An arginine on a bacterial surface, and how a small helical protein is fitted around it

One arginine stands out at this site: a long, positively charged side chain on a helix, with greasy leucines and isoleucines nearby. It belongs to the target, a bacterial DUF4442 domain-containing protein, and the binder is a minibinder of 86 residues built from three helices. The structures and every outcome below are computed estimates, not measurements, and only experiments could confirm them.

Target sequence: MLSRLIPNIEKSGNPIRDGWDRLHSLPGGRQIFSRLVGRMAPYTGTVGATIVELEPNRSKVELRDRRSVRNHLRSIHAVALINLAELAGNIVVAYAQPDDARFIVTRISMDYLKKARGTLTAVCEVEVPQNNERQELEVPVEIFDAEGDVVARATLHSLLGPKKSA

Starting binder sequence: HMTDEEKIKEYLEIAAKLLEELKKKAEELKDEEIKKLFFQHLDTFIELYNVYKKYAKKMPKKVISALEFLIKMLIKAIKFVEEELQ

Predicted complex (target, then binder):
């Protein structure tokens, strides 16, 4: 019955791309989408960040400054910055990759350049391969404060390849 | 062919049934951490349902698209819980 109403209901395809494309333009849709993504990824869900832009080769993710993400010096914790960068980098790869591709992050490096205070914006720009070939991808992320200064720079090292069950 | 209003009504009915089914099956989960994660997802699915029910008249085609996504994700969630209960 449902397949006659929604012909591709059983084909999941790319749920990150599907969810963003259907929700981002609706009121509250980016926040709802960000919560869905955060609850699926344990280490990124605790950050509470909002995906505000998502395109095939670009993401922008905001993190509001609050007590749960601050260290004892009233700056945002280094771990929260890592989680923010991880979200920004992973979400653009997940959004843009072909339906028969998958990835895994094997290494994250980060340089801490300025004390992180206030609303932070993570920006990722990366060309995501449009194939499922086994290869390595370096995914750069910059984190900005409200003044436009870079407070941290990260590189995610991802191994790309074909889906196991495909 | 169904109008946008007819599609929304049918999709809301389908989503409500799937939400109830997911809730019932998730309550049977024994792993408390998995159960907690599923109820957090369930809360977000209910939020999606309730918020966009309000926008059905204003943005009918966008609401239809969001409800199709919700239904797809509910079906996947129910299948995952069924596998966990085996």

The arginine is the target's R22. In the starting model, the binder's helix 3 holds it through S65, which hydrogen-bonds to it with both backbone and side chain, and through E68, which forms a salt bridge. Helix 2 of the binder lies over a greasy strip of the target (L23, I32, L36) edged by two more arginines, R35 and R39. Helix 1 packs on the target's L2, L5 and I6. Each round below tests a change against the incumbent, the best design so far, which at first is the starting binder.

1. Say we engineered K72A into the binder, on helix 3. Gain, loss, or no real change in binding?

Prediction: Loss, and a large one; the incumbent stays. K72 packs on the target's I9 and forms a salt bridge with its D18, while sitting near the like-charged R22. A72 keeps only the I9 contact, and the binder's E10 also loses its packing on L5. Giving up a long, charged side chain for a tiny neutral one probably contributes, though the contacts don't settle how much.

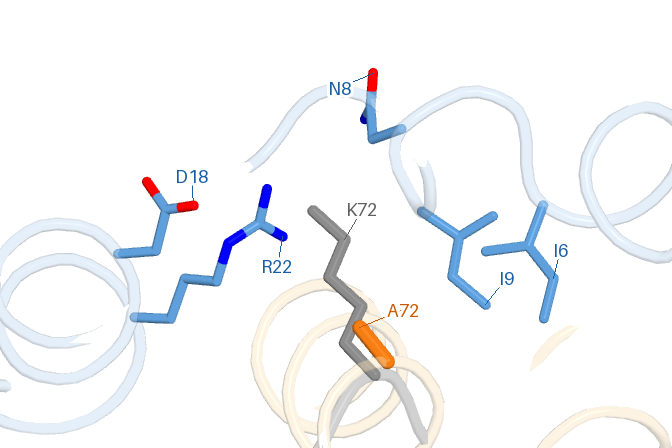
K72A in close-up, with the old side chain gray, the new one orange and the target's I6, N8, I9, D18 and R22 in blue. The close-ups each come from a single predicted structure, whose polar contacts are dashed; the discussion ignores those that don't recur across predictions.

2. I'm curious, and would appreciate your insight, about whether L48N, in the middle of helix 2, leaves the target bound more firmly than the incumbent does.

Prediction: No, far less firmly, so L48 stays. L48 packs on the target's L23 and I32. N48 still reaches I32 but loses L23, and the neighbouring E47 loses its own packing on I32. K62 picks up a contact with S25, which doesn't make up for it. The likely reason is polarity: an amide is a poor partner for a greasy patch.

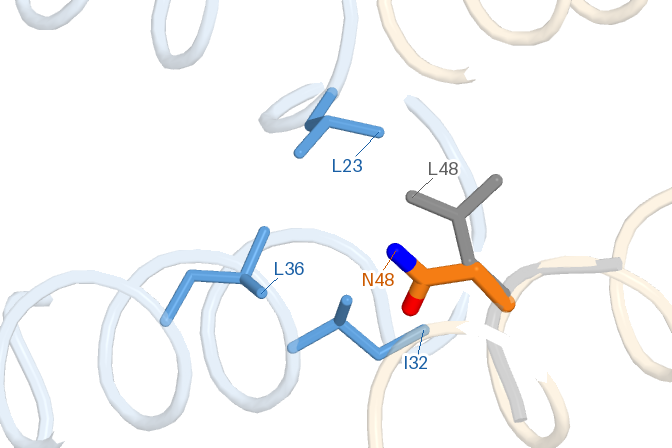
L48N in close-up, with the target's L23, I32 and L36.

3. What's the verdict on Y55F, near the end of helix 2?

Prediction: Neutral. Binding is about the same, and the incumbent keeps Y55. The tyrosine packs on the target's P27, and so does the phenylalanine. The two differ only by a hydroxyl group, which seems to add little here; the aromatic ring is common to both.

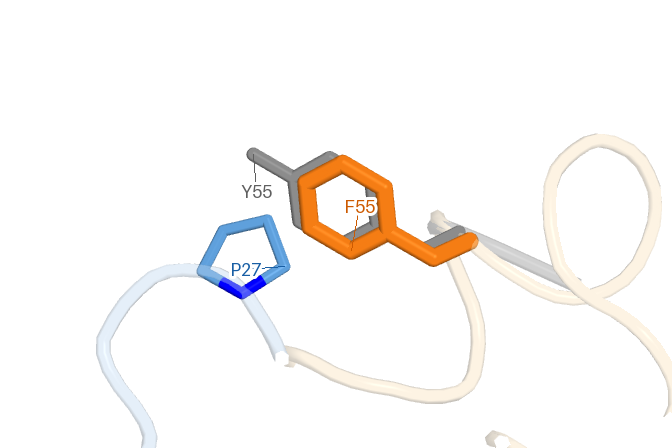
Y55F in close-up, with the target's P27.

4. Does Y52V, also on helix 2, disrupt the binder's association with the target?

Prediction: No, association is promoted, and Y52V is carried into the new incumbent. This is a surprise on contacts alone. Y52 packs on the target's L23 and L26, whereas the smaller V52 makes only slight contact with L26. The binder's K62 gains packing on S25, but that is a modest exchange. The listed contacts don't explain the improvement.

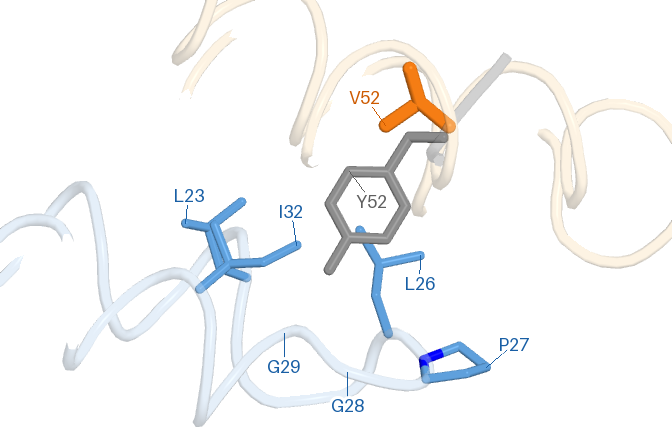
Y52V in close-up, with the target's L23, L26, P27, G28, G29 and I32.

5. Is complex formation with the target favoured or disfavoured by E47I/Y55L, a pair of mutations on helix 2?

Prediction: Neither; formation is about as likely as before, and the incumbent is kept. E47 packs on the target's I32 and pairs its charge with R35. I47 keeps the packing and gives up the salt bridge. L55 still packs on P27, as Y55 does, while K62 loses its contact with S25. Retained greasy packing may offset the lost charge pair, but with two mutations together their separate effects can't be read.

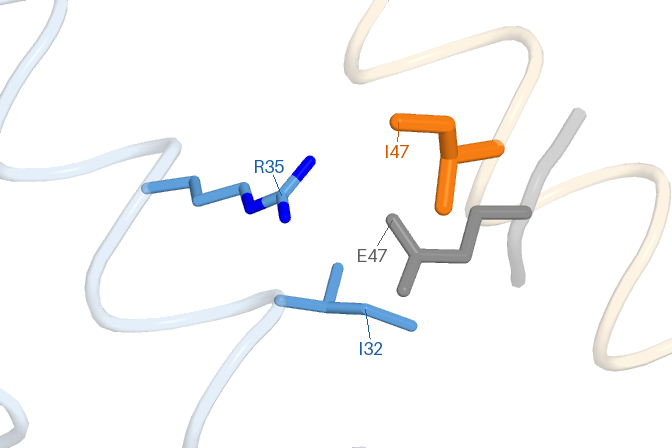
E47I, from the E47I/Y55L pair, in close-up with the target's I32 and R35.

6. Judge the A66S/E68L variant, with both mutations on helix 3: does binding to the target drop?

Prediction: Yes, it drops a long way, and neither mutation is kept. In the incumbent, A66 lightly touches the target's R22, L23 and L26, and E68 holds R22 by a salt bridge. In the variant, neither new side chain can be placed with confidence. Leucine has no charge to offer an arginine, which plausibly hurts, but the round can't divide the blame between the two mutations.

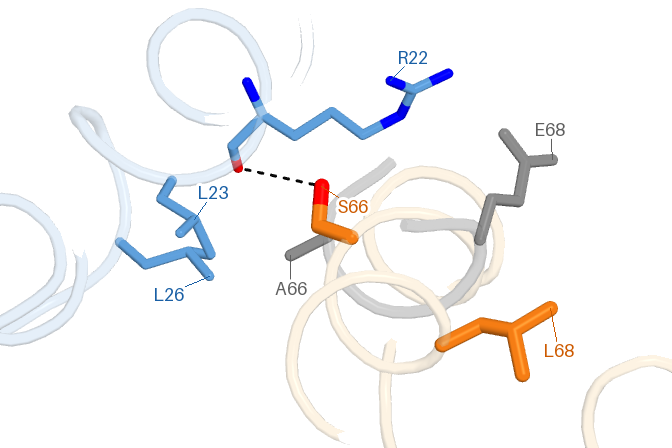
A66S/E68L in close-up, with the target's R22, L23 and L26.

7. Say we engineered T44D into the binder, on helix 2. Gain, loss, or no real change in binding?

Prediction: No real change, so T44 remains in the incumbent. T44 packs on the target's L36 and hydrogen-bonds to R39. D44 forms salt bridges with both R35 and R39 and packs on L36 and R39, while the binder's Q40 gains a hydrogen bond to R39. A negative charge suits two arginines, yet the extra contacts bring no predicted advantage here. One possibility is that the cost of stripping water from the charges cancels the benefit.

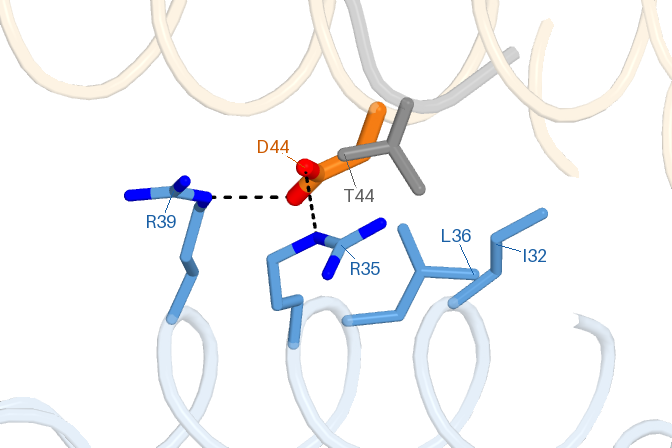
T44D in close-up, with the target's I32, R35, L36 and R39.

8. I'm curious, and would appreciate your insight, about whether F45Y, one position further along helix 2, leaves the target bound more firmly than the incumbent does.

Prediction: No, about as firmly, and F45 stays. Phenylalanine and tyrosine both pack on the target's L36. The added hydroxyl finds no new partner on the target, and the ring that does the packing is still there, which probably accounts for the level result.

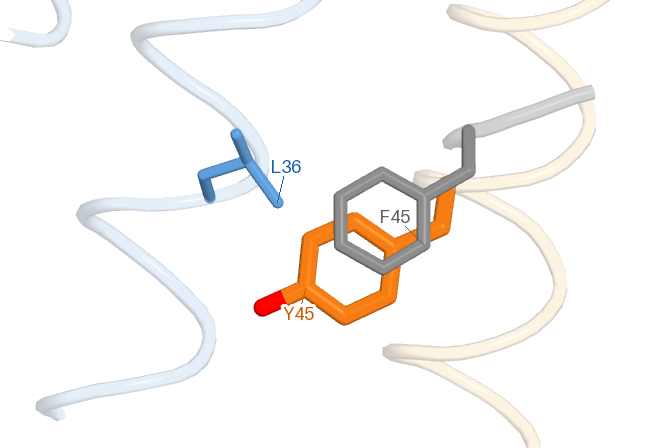
F45Y in close-up, with the target's L36.

9. What's the verdict on F45W, at that same position?

Prediction: Neutral. Binding is much the same, and the incumbent still carries F45. The larger tryptophan also packs on the target's L36 and reaches no further target residue. It seems that extra aromatic surface is tolerated here without being rewarded.

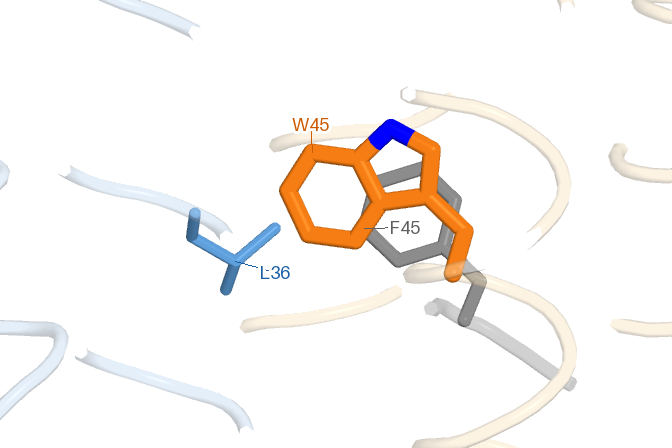
F45W in close-up, with the target's L36.

10. Does A77G, towards the end of helix 3, disrupt the binder's association with the target?

Prediction: No, association is essentially unaffected; A77 is retained. Neither residue has a steady contact with the target. Elsewhere, the binder's T44 loses its hydrogen bond to R39, with no visible penalty. Glycine usually loosens a helix, but any such effect here is too small to show in the prediction.

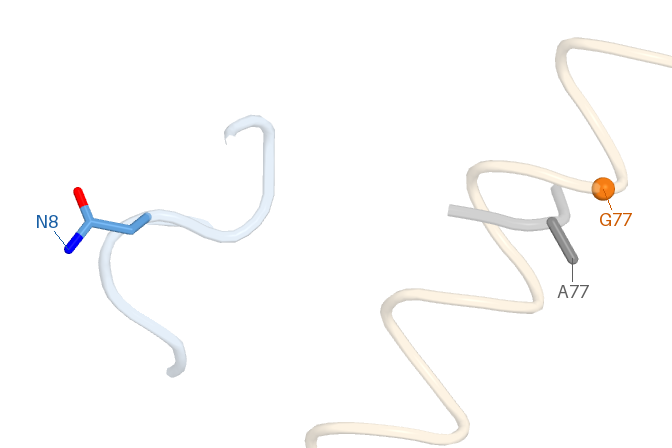
A77G in close-up, with the target's N8.

11. Is complex formation with the target favoured or disfavoured by E83D, close to the binder's C-terminus?

Prediction: Neither; formation is about as likely, and E83 stays. Both side chains carry a negative charge, aspartate's being shorter, and neither makes a steady contact with the target. A like-for-like swap away from the interface would be expected to matter little.

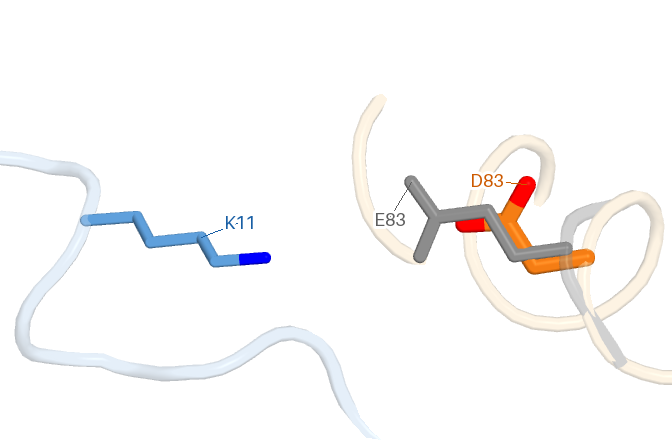
E83D in close-up, with the target's K11.

12. Judge the F80I variant, on helix 3: does binding to the target drop?

Prediction: No, it holds roughly steady, and the incumbent keeps F80. Neither the phenylalanine nor the isoleucine has a steady contact with the target. Both are greasy, so whatever F80 does within the binder, isoleucine seems an adequate stand-in.

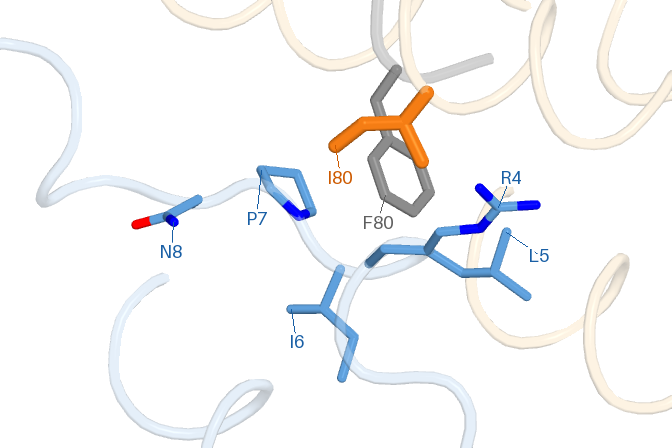
F80I in close-up, with the target's R4, L5, I6, P7 and N8.

13. Say we engineered H41F into the binder, early in helix 2. Gain, loss, or no real change in binding?

Prediction: Gain, and H41F joins the incumbent. H41 packs on the target's R39 alone. F41 packs on L36, R39 and M40, and two other binder residues add contacts: L37 on R39 and F69 on L36. T44 loses its hydrogen bond to R39. The likely reason is that a greasy aromatic ring suits L36 and M40 better than a polar imidazole does.

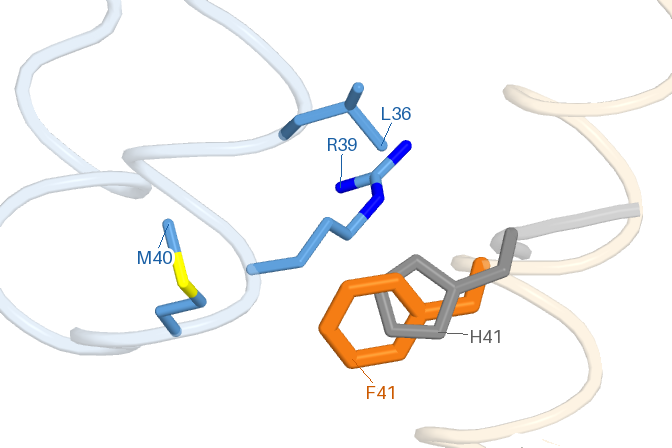
H41F in close-up, with the target's L36, R39 and M40.

14. I'm curious, and would appreciate your insight, about whether E10K, on helix 1, leaves the target bound more firmly than the incumbent does.

Prediction: No, about as firmly, and E10 is kept. The mutation reverses the charge, yet both side chains pack on the target's L5. That contact is with a greasy residue, so the sign of the charge apparently counts for little.

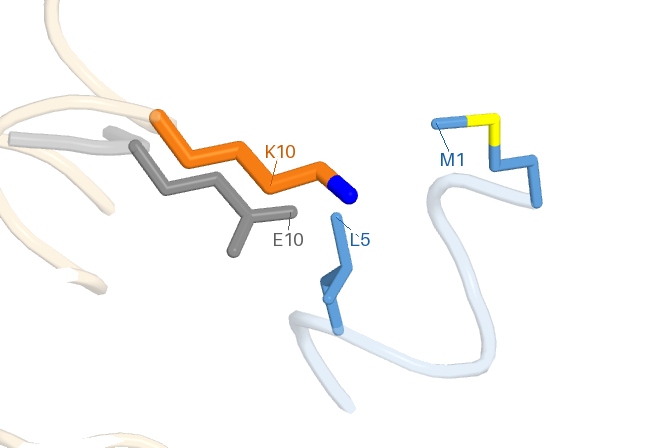
E10K in close-up, with the target's M1 and L5.

15. What's the verdict on F38A/T44D, two mutations on helix 2?

Prediction: Favourable: binding improves, and both mutations enter the new incumbent. Neither F38 nor A38 has a steady contact with the target. T44 packs on the target's L36; D44 keeps that and adds salt bridges with R35 and R39. Against this, V51 loses packing on I32 and F69 loses L36. Opposite charges meeting may help, but T44D alone made no real difference in an earlier incumbent that still had H41. Whether the gain comes from F38A, the pairing or the changed background is unresolved.

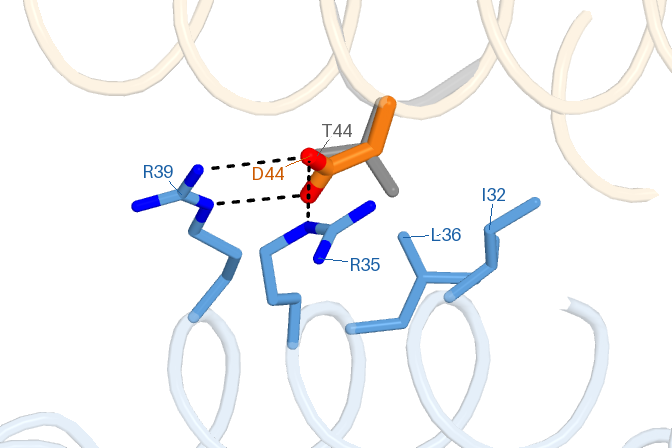
T44D, from the F38A/T44D pair, in close-up with the target's I32, R35, L36 and R39.

16. Does K72D, on helix 3, disrupt the binder's association with the target?

Prediction: No, association is about the same, so K72 stays. K72 packs on the target's I9 and pairs with D18, near the like-charged R22. D72 still packs on I9 but now sits close to D18, a like charge. That should cost something, yet none shows. So the lost salt bridge alone can't readily explain the large drop with K72A, which was tested in the starting binder.

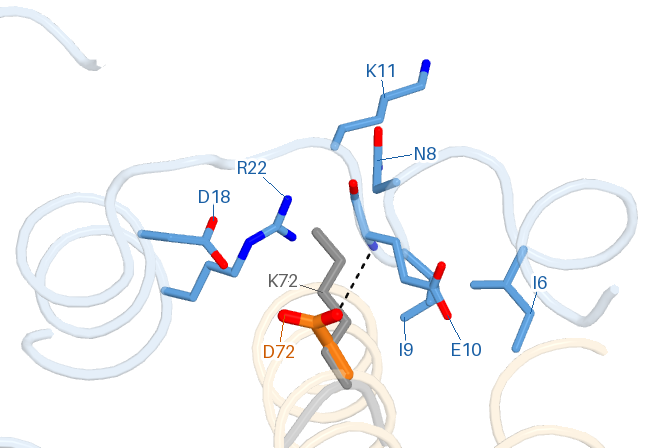
K72D in close-up, with the target's I6, N8, I9, E10, K11, D18 and R22.

The best design overall is therefore the incumbent from round 15, carrying F38A, H41F, T44D and Y52V. It is predicted to bind far better than the starting binder, with a confidently modelled interface.

Final binder sequence: HMTDEEKIKEYLEIAAKLLEELKKKAEELKDEEIKKLAFQFLDDFIELYNVVKKYAKKMPKKVISALEFLIKMLIKAIKFVEEELQ

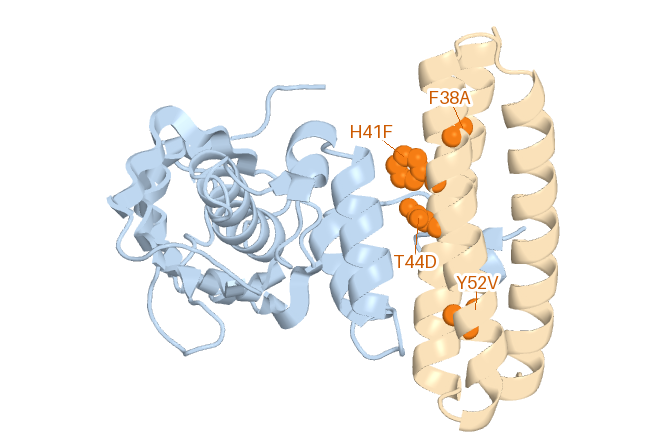
The whole final complex, with the target pale blue, the binder pale orange and the side chains that differ from the start shown as orange spheres.

What does this target want from a binder?

The predictions favor a greasy helix 2 with charge at its edges. Position 48 wants a hydrophobic side chain against the target's L23 and I32; avoid asparagine. Position 41 favors phenylalanine over histidine, beside L36, R39 and M40. Position 45 accepts any of the three aromatics tried against L36, and position 55 accepts tyrosine or phenylalanine on P27, with leucine tolerated in a pair. Valine is preferred to tyrosine at 52, for reasons the contacts leave open.

Aspartate at 44 can pair with R35 and R39, but its benefit is proven only alongside F38A. The E47 salt bridge with R35 looks dispensable, at least when isoleucine keeps the packing on I32. On helix 3, keep S65 and E68 around R22: S65 was never varied, and replacing E68 together with A66 was costly. At 72, avoid alanine; lysine is the safe choice, though aspartate held level in a later background.